# A nanobody against a bacterial DUF952 protein

An aspartate in a loop of this bacterial DUF952 domain-containing protein offers a binder both a negative charge and a place for hydrogen bonds. All complexes here are modeled, so their contacts and binding outcomes are predictions rather than measurements.

Target: MTSAPDPAPAAPGAEAAEAAEDRPLWHLAEEVHWQEALRAGSYERSTRGASLAEVGFIHASWPEQLPGVAKLLYARAAEPLVVLEIDPRALAQAGVEVREEPGDPDDPASPLFPHLYGPLPVAAVTRTRPAAVQKGWLDLGPWQDVAAC

Starting nanobody: EVQLVESGGGLVQPGGSLRLSCAASGRPVSLLVMAWYRQAPGKGRELVAGILGEILIKYADSVKGRFTISRDNAKNTLYLQMNSLRPEDTAVYYCAATFIAGLGTSFLNPNSFKYWGQGTLVTVSS

Predicted complex (target, then binder):
Amino acid sequence: MTSAPDPAPAAPGAEAAEAAEDRPLWHLAEEVHWQEALRAGSYERSTRGASLAEVGFIHASWPEQLPGVAKLLYARAAEPLVVLEIDPRALAQAGVEVREEPGDPDDPASPLFPHLYGPLPVAAVTRTRPAAVQKGWLDLGPWQDVAAC
Amino acid sequence: EVQLVESGGGLVQPGGSLRLSCAASGRPVSLLVMAWYRQAPGKGRELVAGILGEILIKYADSVKGRFTISRDNAKNTLYLQMNSLRPEDTAVYYCAATFIAGLGTSFLNPNSFKYWGQGTLVTVSS
């Protein structure tokens, strides 16, 4: 039974960690890399298609952070894009460590972003939606269930 | 895999200008985080200017207003336009690059950059 109330659970630290783990994560992917992942069972790209091996982690975001990511990093992307919604519990079951790290490493007060230290299993992606960036604005299509390959 | 080759250094009088170039190969510059660093004799390597994505540009305070970083995606080249040069700008200038990884790379830590050129010497002297 999931806890119904949002107000005032008492366990500091542990409750904050559980709340962070329960939030869905989003990743802005190129459609072609997502299609490759569907065939392979695993998604192994990070920002702008850099590989997990090149970067060391997959950059993800909380849903409210993605418009800023799109504006800064994808404003001129011509490729079709897709948002991957990721279940953090499925990541934990697959042994993929999620670290919350500052967006600007030179500013420790900058907002934290979730980074996945390992390959993203397709099974951890619950749904996707088409995306485009138009004049710095993230434009999202409807949610679609993941079709296993 | 990524290779960087600097050019454009030389001897210039105080108040003069130079433009440095960094030709990249192996990856489009539009998909890299890139920076210029410099190292003066007896000093550590310091950031001069950096560029991430389409709009994030950082400059060291000592060069703001005098230096401009830019890139030409068609030529796969990073530039540093240096105006109003001073004797304290004398250094070996290095081009550096790494992969875009989310919203930021530590520009203050040179170890964040995987690829480096061999450097080009700029001497500012009367």
């Amino acid at each position: 039974m999931t806890s119904a109330p949002d107000p005032a659970p008492a366990a500091p630290g542990a409750e904050a960690a559980e709340a962070a783990e329960d939030r869905p994560l989003w990743h802005l992917a190129e459609e072609v890399h997502w299609q490759e992942a569907l065939r392979a069972g695993s998604y192994e790209r990070s920002t702008r298609g850099a590989s997990l091996a090149e970067v060391g982690f997959i950059h993800a975001s909380w849903p409210e952070q993605l418009p800023g990511v799109a504006k800064l990093l994808y404003a001129r992307a011509a490729e079709p894009l897709v948002v991957l919604e990721i279940d953090p519990r499925a990541l934990a079951q697959a042994g993929v460590e999620v670290r919350e790290e500052p967006g600007d490493p030179d500013d420790p007060a900058s907002p934290l972003f979730p980074h996945l230290y390992g390959p993203l299993p397709v099974a951890a992606v619950t749904r996707t939606r088409p995306a485009a960036v138009q004049k710095g604005w993230l434009d999202l299509g409807p949610w679609q269930d993941v079709a296993a390959c | 895999e990524v290779q960087l080759v600097e050019s454009g250094g030389g001897l210039v009088q105080p108040g003069g200008s130079l433009r440095l170039s960094c030709a990249a190969s192996g990856r489009p510059v539009s998909l890299l985080v890139m920076a210029w660093y410099r190292q003066a004799p007896g000093k550590g390597r310091e950031l001069v200017a950096g560029i991430l994505g389409e709009i994030l540009i950082k400059y060291a305070d000592s060069v703001k207003g005098r230096f401009t970083i830019s890139r030409d995606n068609a030529k796969n080249t990073l530039y540093l336009q240096m105006n109003s040069l001073r004797p304290e700008d004398t250094a070996v200038y290095y081009c550096a690059a790494t992969f875009i990884a989310g919203l930021g790379t530590s520009f203050l830590n040179p170890n964040s950059f995987k690829y480096w050129g061999q450097g080009t010497l700029v001497t500012v002297s009367s």

Numbering is sequential along each chain, not by an antibody scheme. Residues are the binder's unless marked as the target's.

Initially, that aspartate, target Asp106, meets Lys58 of CDR2 and residues 106 to 108 of CDR3. Also in CDR3, Leu103 lies against a hydrophobic patch, while residues 99 to 102 cover target Thr47, Glu54, Val55 and Phe57. Each mutant is made from, and compared with, the best design so far, called the parent sequence.

## The surface around target Glu54

The first mutant has serine in place of Leu52, asparagine in place of Phe99 and glycine in place of Ala101, and is predicted to weaken binding. Packing against target Ala50, Glu54, Val55 and Phe57 gives way to hydrogen bonds, which may not repay the lost nonpolar contact.

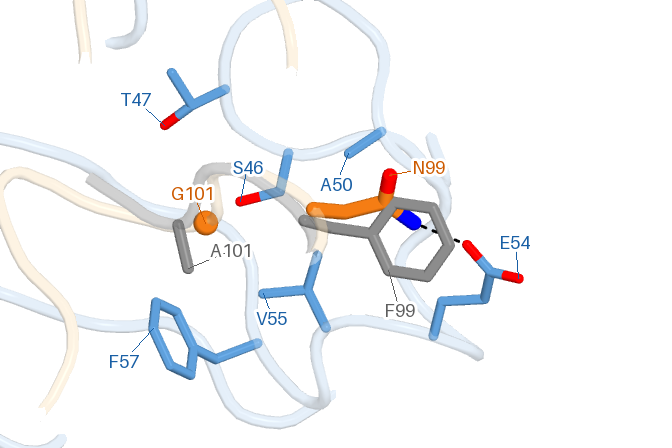
Glycine in place of Ala101 and asparagine in place of Phe99 (old side chains gray, new orange), with target Glu54, Val55 and Phe57 (blue). Only one of the repeated predictions is pictured each time, with dashes for its possible hydrogen bonds; the discussion ignores those that don't recur across predictions.

Valine in place of Leu56, histidine in place of Phe99 and glutamine in place of Ala101 are together inferior by the score. Gln101 keeps alanine's packing and adds hydrogen bonds, but His99 loses target Ala50. Removing water from the new polar groups may offset the gains.

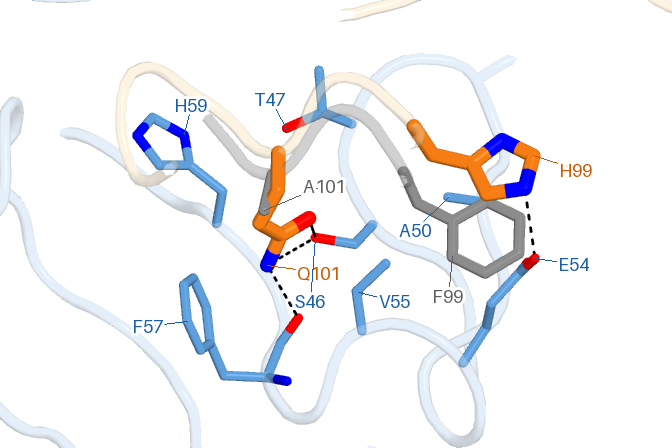
Glutamine in place of Ala101 and histidine in place of Phe99, near target Ser46, Glu54 and Phe57.

The calculation strongly disfavors nothing in isolation when edits travel together, a caution that applies throughout.

Isoleucine in place of Gly53, valine in place of Phe99 and aspartate in place of Ser106 are strongly disfavored by the calculation. Val99 retains the old partners, but a hydrogen bond to target Asp106 becomes a meeting of like charges. Repulsion may explain why Leu108 also releases that aspartate.

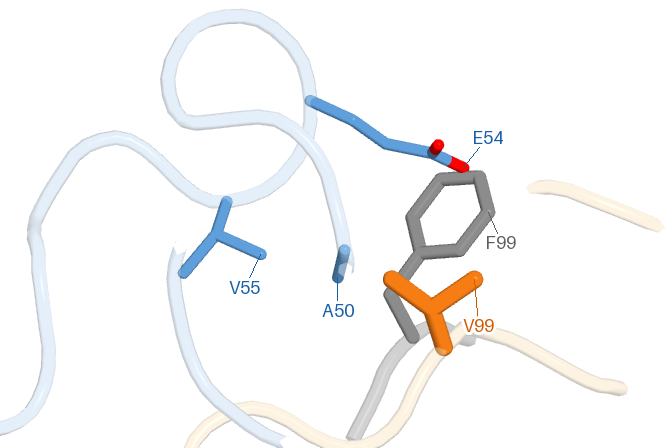
Valine in place of Phe99, beside target Ala50, Glu54 and Val55.

## The hydrophobic patch and its borders

Valine in place of Leu56, threonine in place of Leu103 and isoleucine in place of Leu108 are predicted to strengthen binding. Thr103 gives up target Val69 and Leu73 but hydrogen-bonds to the backbone of target Gly103. Val56 settles against target Leu72, and Ile108 preserves leucine's contacts. All three enter the parent sequence, their separate contributions unknown.

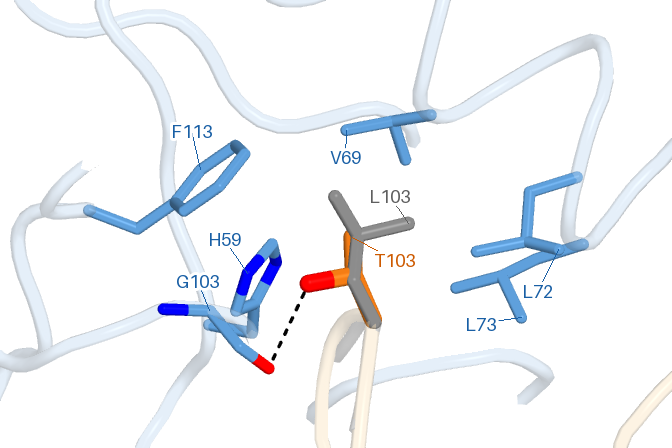
Threonine in place of Leu103, among target Leu72, Gly103 and Phe113.

Serine in place of Phe99 with leucine in place of Gly102 is predicted to be very harmful. No reliable bound arrangement emerges. The Gly102 backbone had hydrogen-bonded to target Thr47, perhaps leaving little room for a side chain.

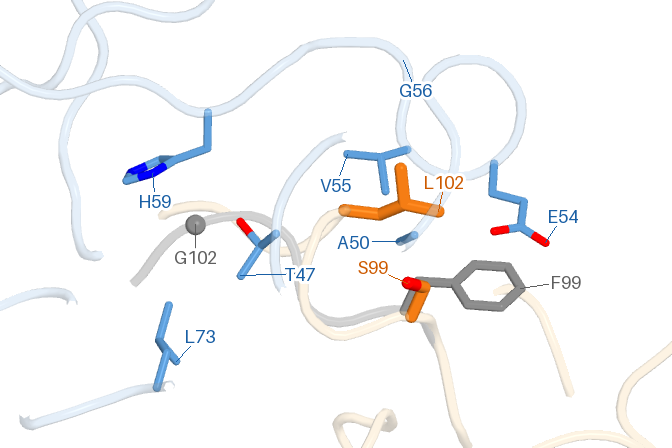
Leucine in place of Gly102 and serine in place of Phe99, overlaid on the parent's pose near target Thr47 and Glu54.

With leucine in place of Phe99, threonine in place of Phe107 and methionine in place of Ile108, the mutant is far inferior by the score. Leu99 still meets target Glu54, but positions 107 and 108 lose their backbone hydrogen bonds to target Asp106, suggesting a displaced loop.

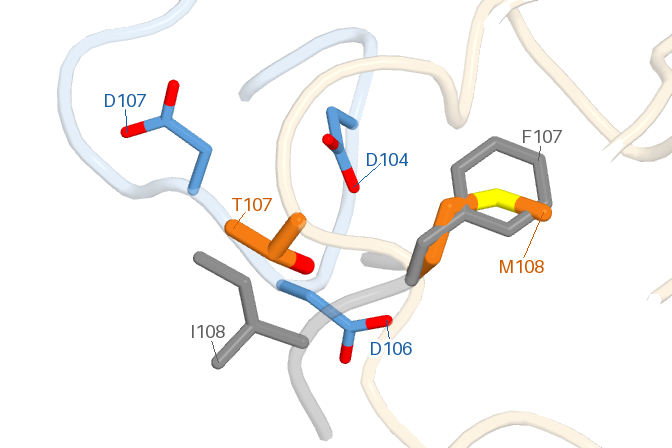
Threonine in place of Phe107 and methionine in place of Ile108 near target Asp106, with the old binder overlaid on the new pose.

Glutamate in place of Ser30, phenylalanine in place of Thr103 and serine in place of Gly104 are favored by the calculation and carried forward. Phe103 spans target Val69, Leu72, Leu73, Gly103 and Phe113, Ser104 reaches target Phe57, and Glu30 grazes target Arg48. Broader packing plausibly outweighs the lost hydrogen bonds to target Gly103.

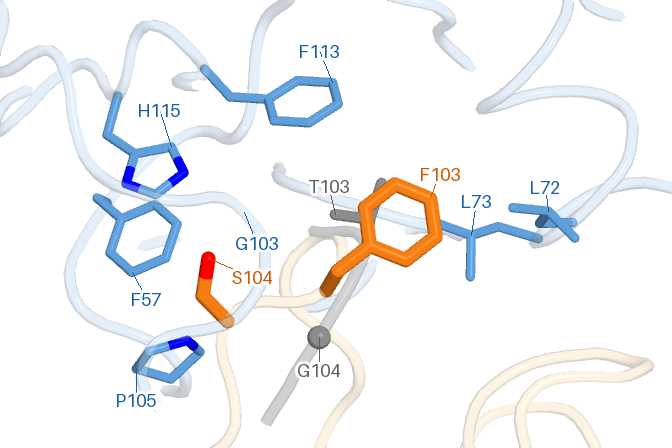
Phenylalanine in place of Thr103 and serine in place of Gly104, with target Phe57, Leu72, Leu73 and Phe113.

Phenylalanine in place of Gly53, serine in place of Ala101 and methionine in place of Thr105 are predicted to weaken binding greatly. Alanine had rested on target Val55 and Phe57, while the other two made only glancing contact. The new complex is too uncertain to reveal a cause.

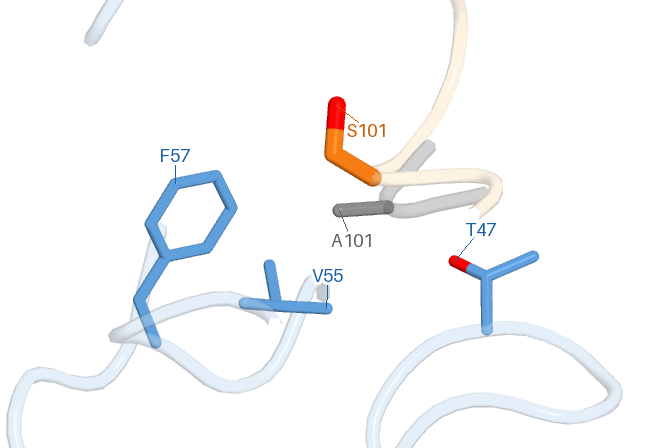
Serine in place of Ala101, near target Thr47, Val55 and Phe57.

A mutant with valine in place of Phe99, methionine in place of Ser104 and alanine in place of Phe107 is heavily disfavored by the calculation. Met104 leaves target Phe57, Ala107 lacks the backbone bond to target Asp106, and Phe103 slips off target Leu73, so the disturbance appears widespread.

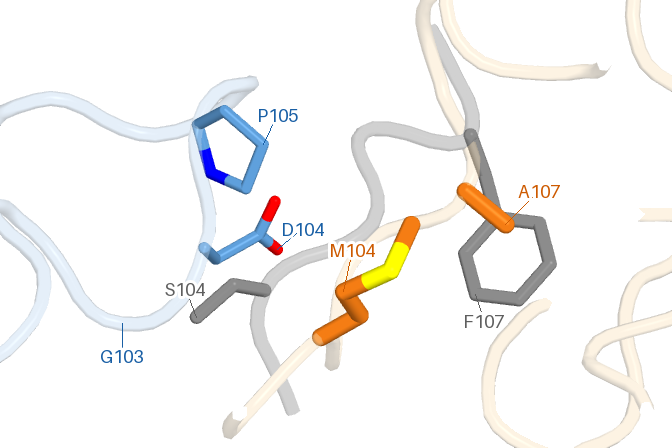
Methionine in place of Ser104 and alanine in place of Phe107 near target Asp104 and Pro105, with the old binder overlaid on the new pose.

Leucine in place of both Val56 and Phe103, with serine in place of Phe107, is much inferior by the score. Although Leu56 meets target Leu72 and Ser107 bonds to target Asp106, the binder shifts. Position 103 loses target Val69, and Gly102 releases target Thr47.

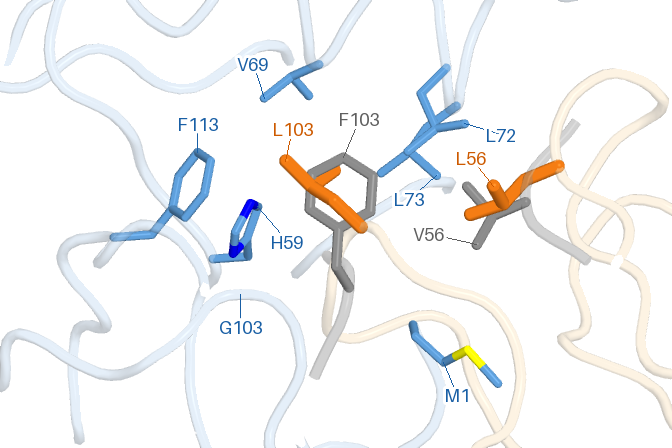
Leucine in place of Phe103 and of Val56, with target Val69, Leu72, Leu73 and Phe113.

Glutamate in place of both Ser104 and Phe107 is predicted to be severely harmful. No dependable pose is found. The original residues contacted target Phe57 and Asp106, and added negative charge probably suits this acidic neighborhood poorly.

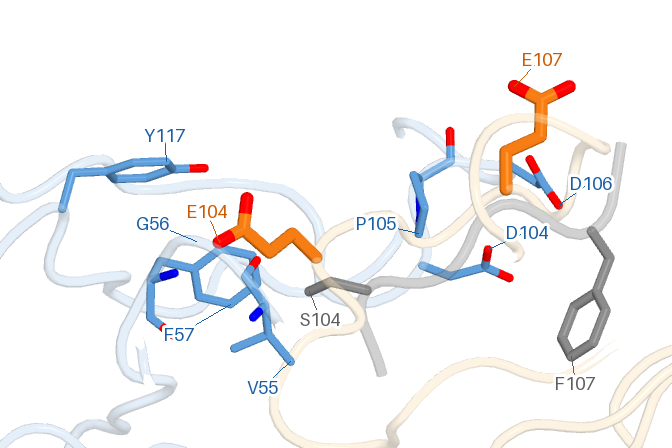
Glutamate in place of Ser104 and of Phe107, overlaid on the parent's pose near target Phe57, Asp104 and Asp106.

Glycine in place of both Ala101 and Ser104, with leucine in place of Phe103, is predicted to weaken binding. Gly104 regains its backbone bond to target Gly103, but packing thins at target Val55, Phe57 and Val69, apparently a poor exchange.

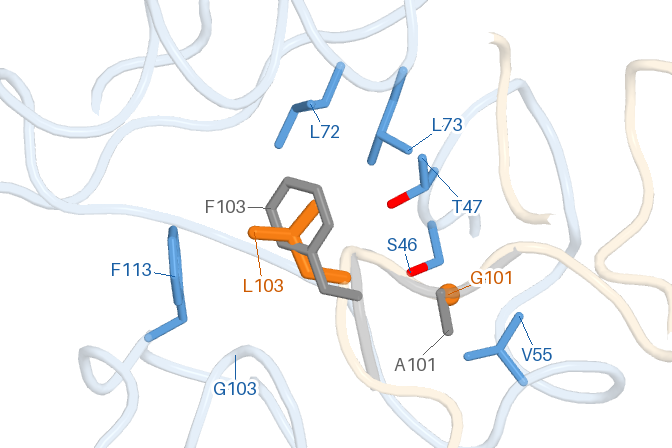
Leucine in place of Phe103 and glycine in place of Ala101, with target Val55, Leu72 and Phe113.

## Target Thr47, Arg48 and the acidic loop

Tryptophan in place of Leu31, methionine in place of Ile55 and leucine in place of Lys58 are strongly disfavored by the calculation. Trp31 extends CDR1 packing from target Arg48 to Gly49 and Ala50, but Met55 only brushes target Leu72. Leu58 forfeits the salt bridges to target Asp104 and Asp106, a likely cost.

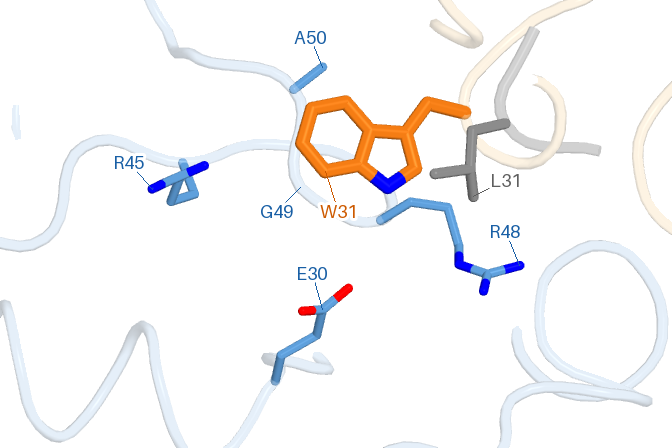
Tryptophan in place of Leu31, beside target Arg48, Gly49 and Ala50.

Methionine in place of Ile100 with glycine in place of Ala101 is superior by the score, and both join the parent sequence. The longer, flexible Met100 keeps target Thr47 and reaches Arg48, while Gly101 loosens contact with target Val55 and Phe57. Methionine's reach could explain the gain, but neither edit is tested alone.

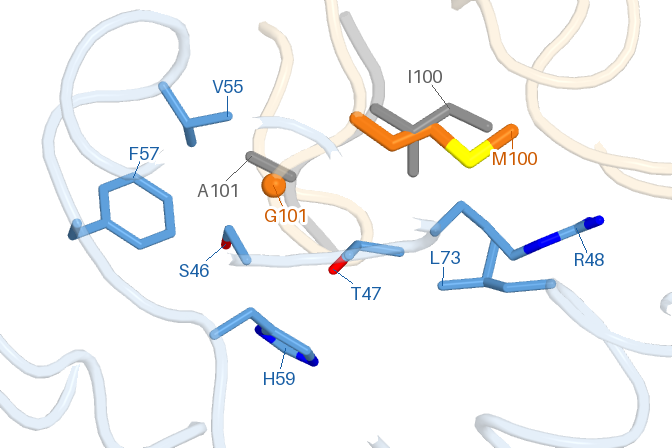
Methionine in place of Ile100 and glycine in place of Ala101, with target Thr47, Arg48, Val55 and Phe57.

Aspartate in place of Gly101 with tyrosine in place of Phe107 is predicted to weaken binding sharply. Asp101 gains hydrogen bonds to target Ser46 and Thr47, possibly at the price of burying a charge. Tyr107 loses the backbone bond to target Asp106, and Arg27 its salt bridge to target Glu54.

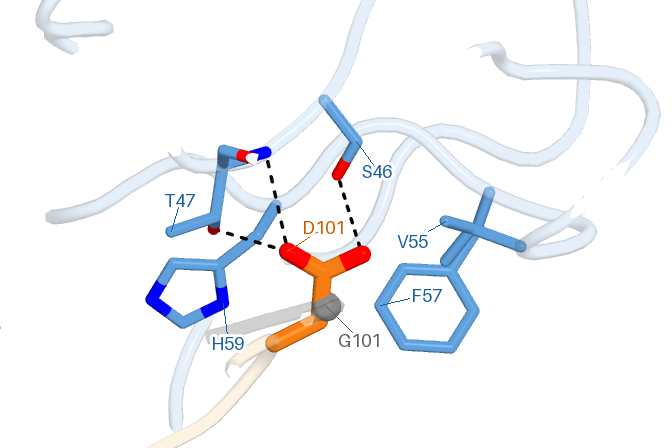
Aspartate in place of Gly101, among target Ser46, Thr47, Phe57 and His59.

With isoleucine in place of Leu31 and tyrosine in place of Ser106, the mutant is far inferior by the score. Ile31 retains target Arg48. Tyr106 trades serine's contacts with target Pro105 and Asp106 for a backbone bond to target Asp104, suggesting that the ring cannot fit where serine does.

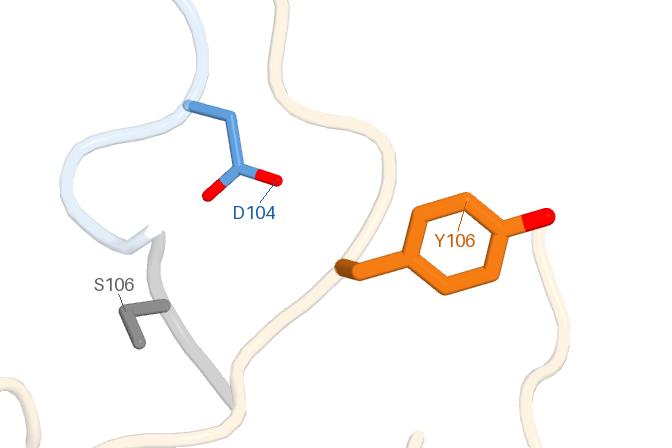
Tyrosine in place of Ser106 near target Asp104, with the old binder overlaid on the new pose.

Glutamine in place of Met100 with valine in place of Gly102 is predicted to be highly harmful. Gln100 takes over the backbone bonding to target Thr47 but abandons target Arg48. Val102 meets target Pro105, and Ser104 loses target Phe57 and His115, consistent with a rearranged CDR3.

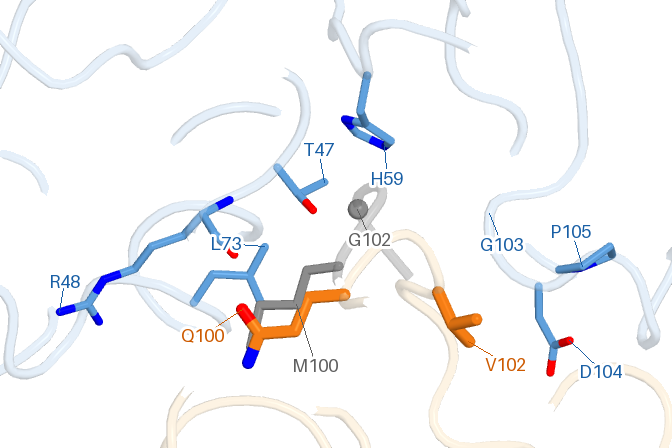
Glutamine in place of Met100 and valine in place of Gly102, with target Thr47, Arg48 and Pro105.

## The whole interface

The best design, far superior to the start by the score, carries Glu30, Val56, Met100, Gly101, Phe103, Ser104 and Ile108. Its interface is modeled with confidence.

Final nanobody: EVQLVESGGGLVQPGGSLRLSCAASGRPVELLVMAWYRQAPGKGRELVAGILGEIVIKYADSVKGRFTISRDNAKNTLYLQMNSLRPEDTAVYYCAATFMGGFSTSFINPNSFKYWGQGTLVTVSS

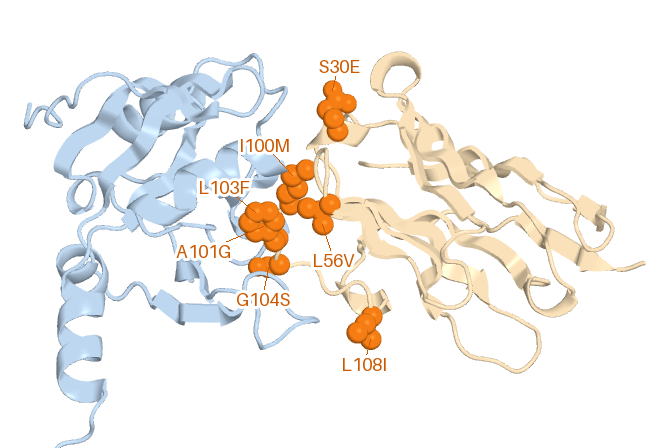
The final complex, with the target pale blue, the binder pale orange and side chains that differ from the start as orange spheres.

The predictions favor an interface carried by CDR3, although grouped edits make each preference an inference. They favor aromatic Phe103 on the hydrophobic patch, flexible Met100 across target Thr47 and Arg48, and glycine at 102. Small hydroxyl side chains suit position 104, beside target Phe57 and His115, and position 106, which joins the backbone of residues 107 and 108 around target Asp106. Positive Arg27 and Lys58 complement target Glu54 and Asp106.

The predictions argue against acids facing the aspartate loop, bulk at 102 or 106, and removal of the Lys58 charge. They also favor keeping Phe99 and Phe107: every mutant replacing either is disfavored, though the contacts do not fully explain why.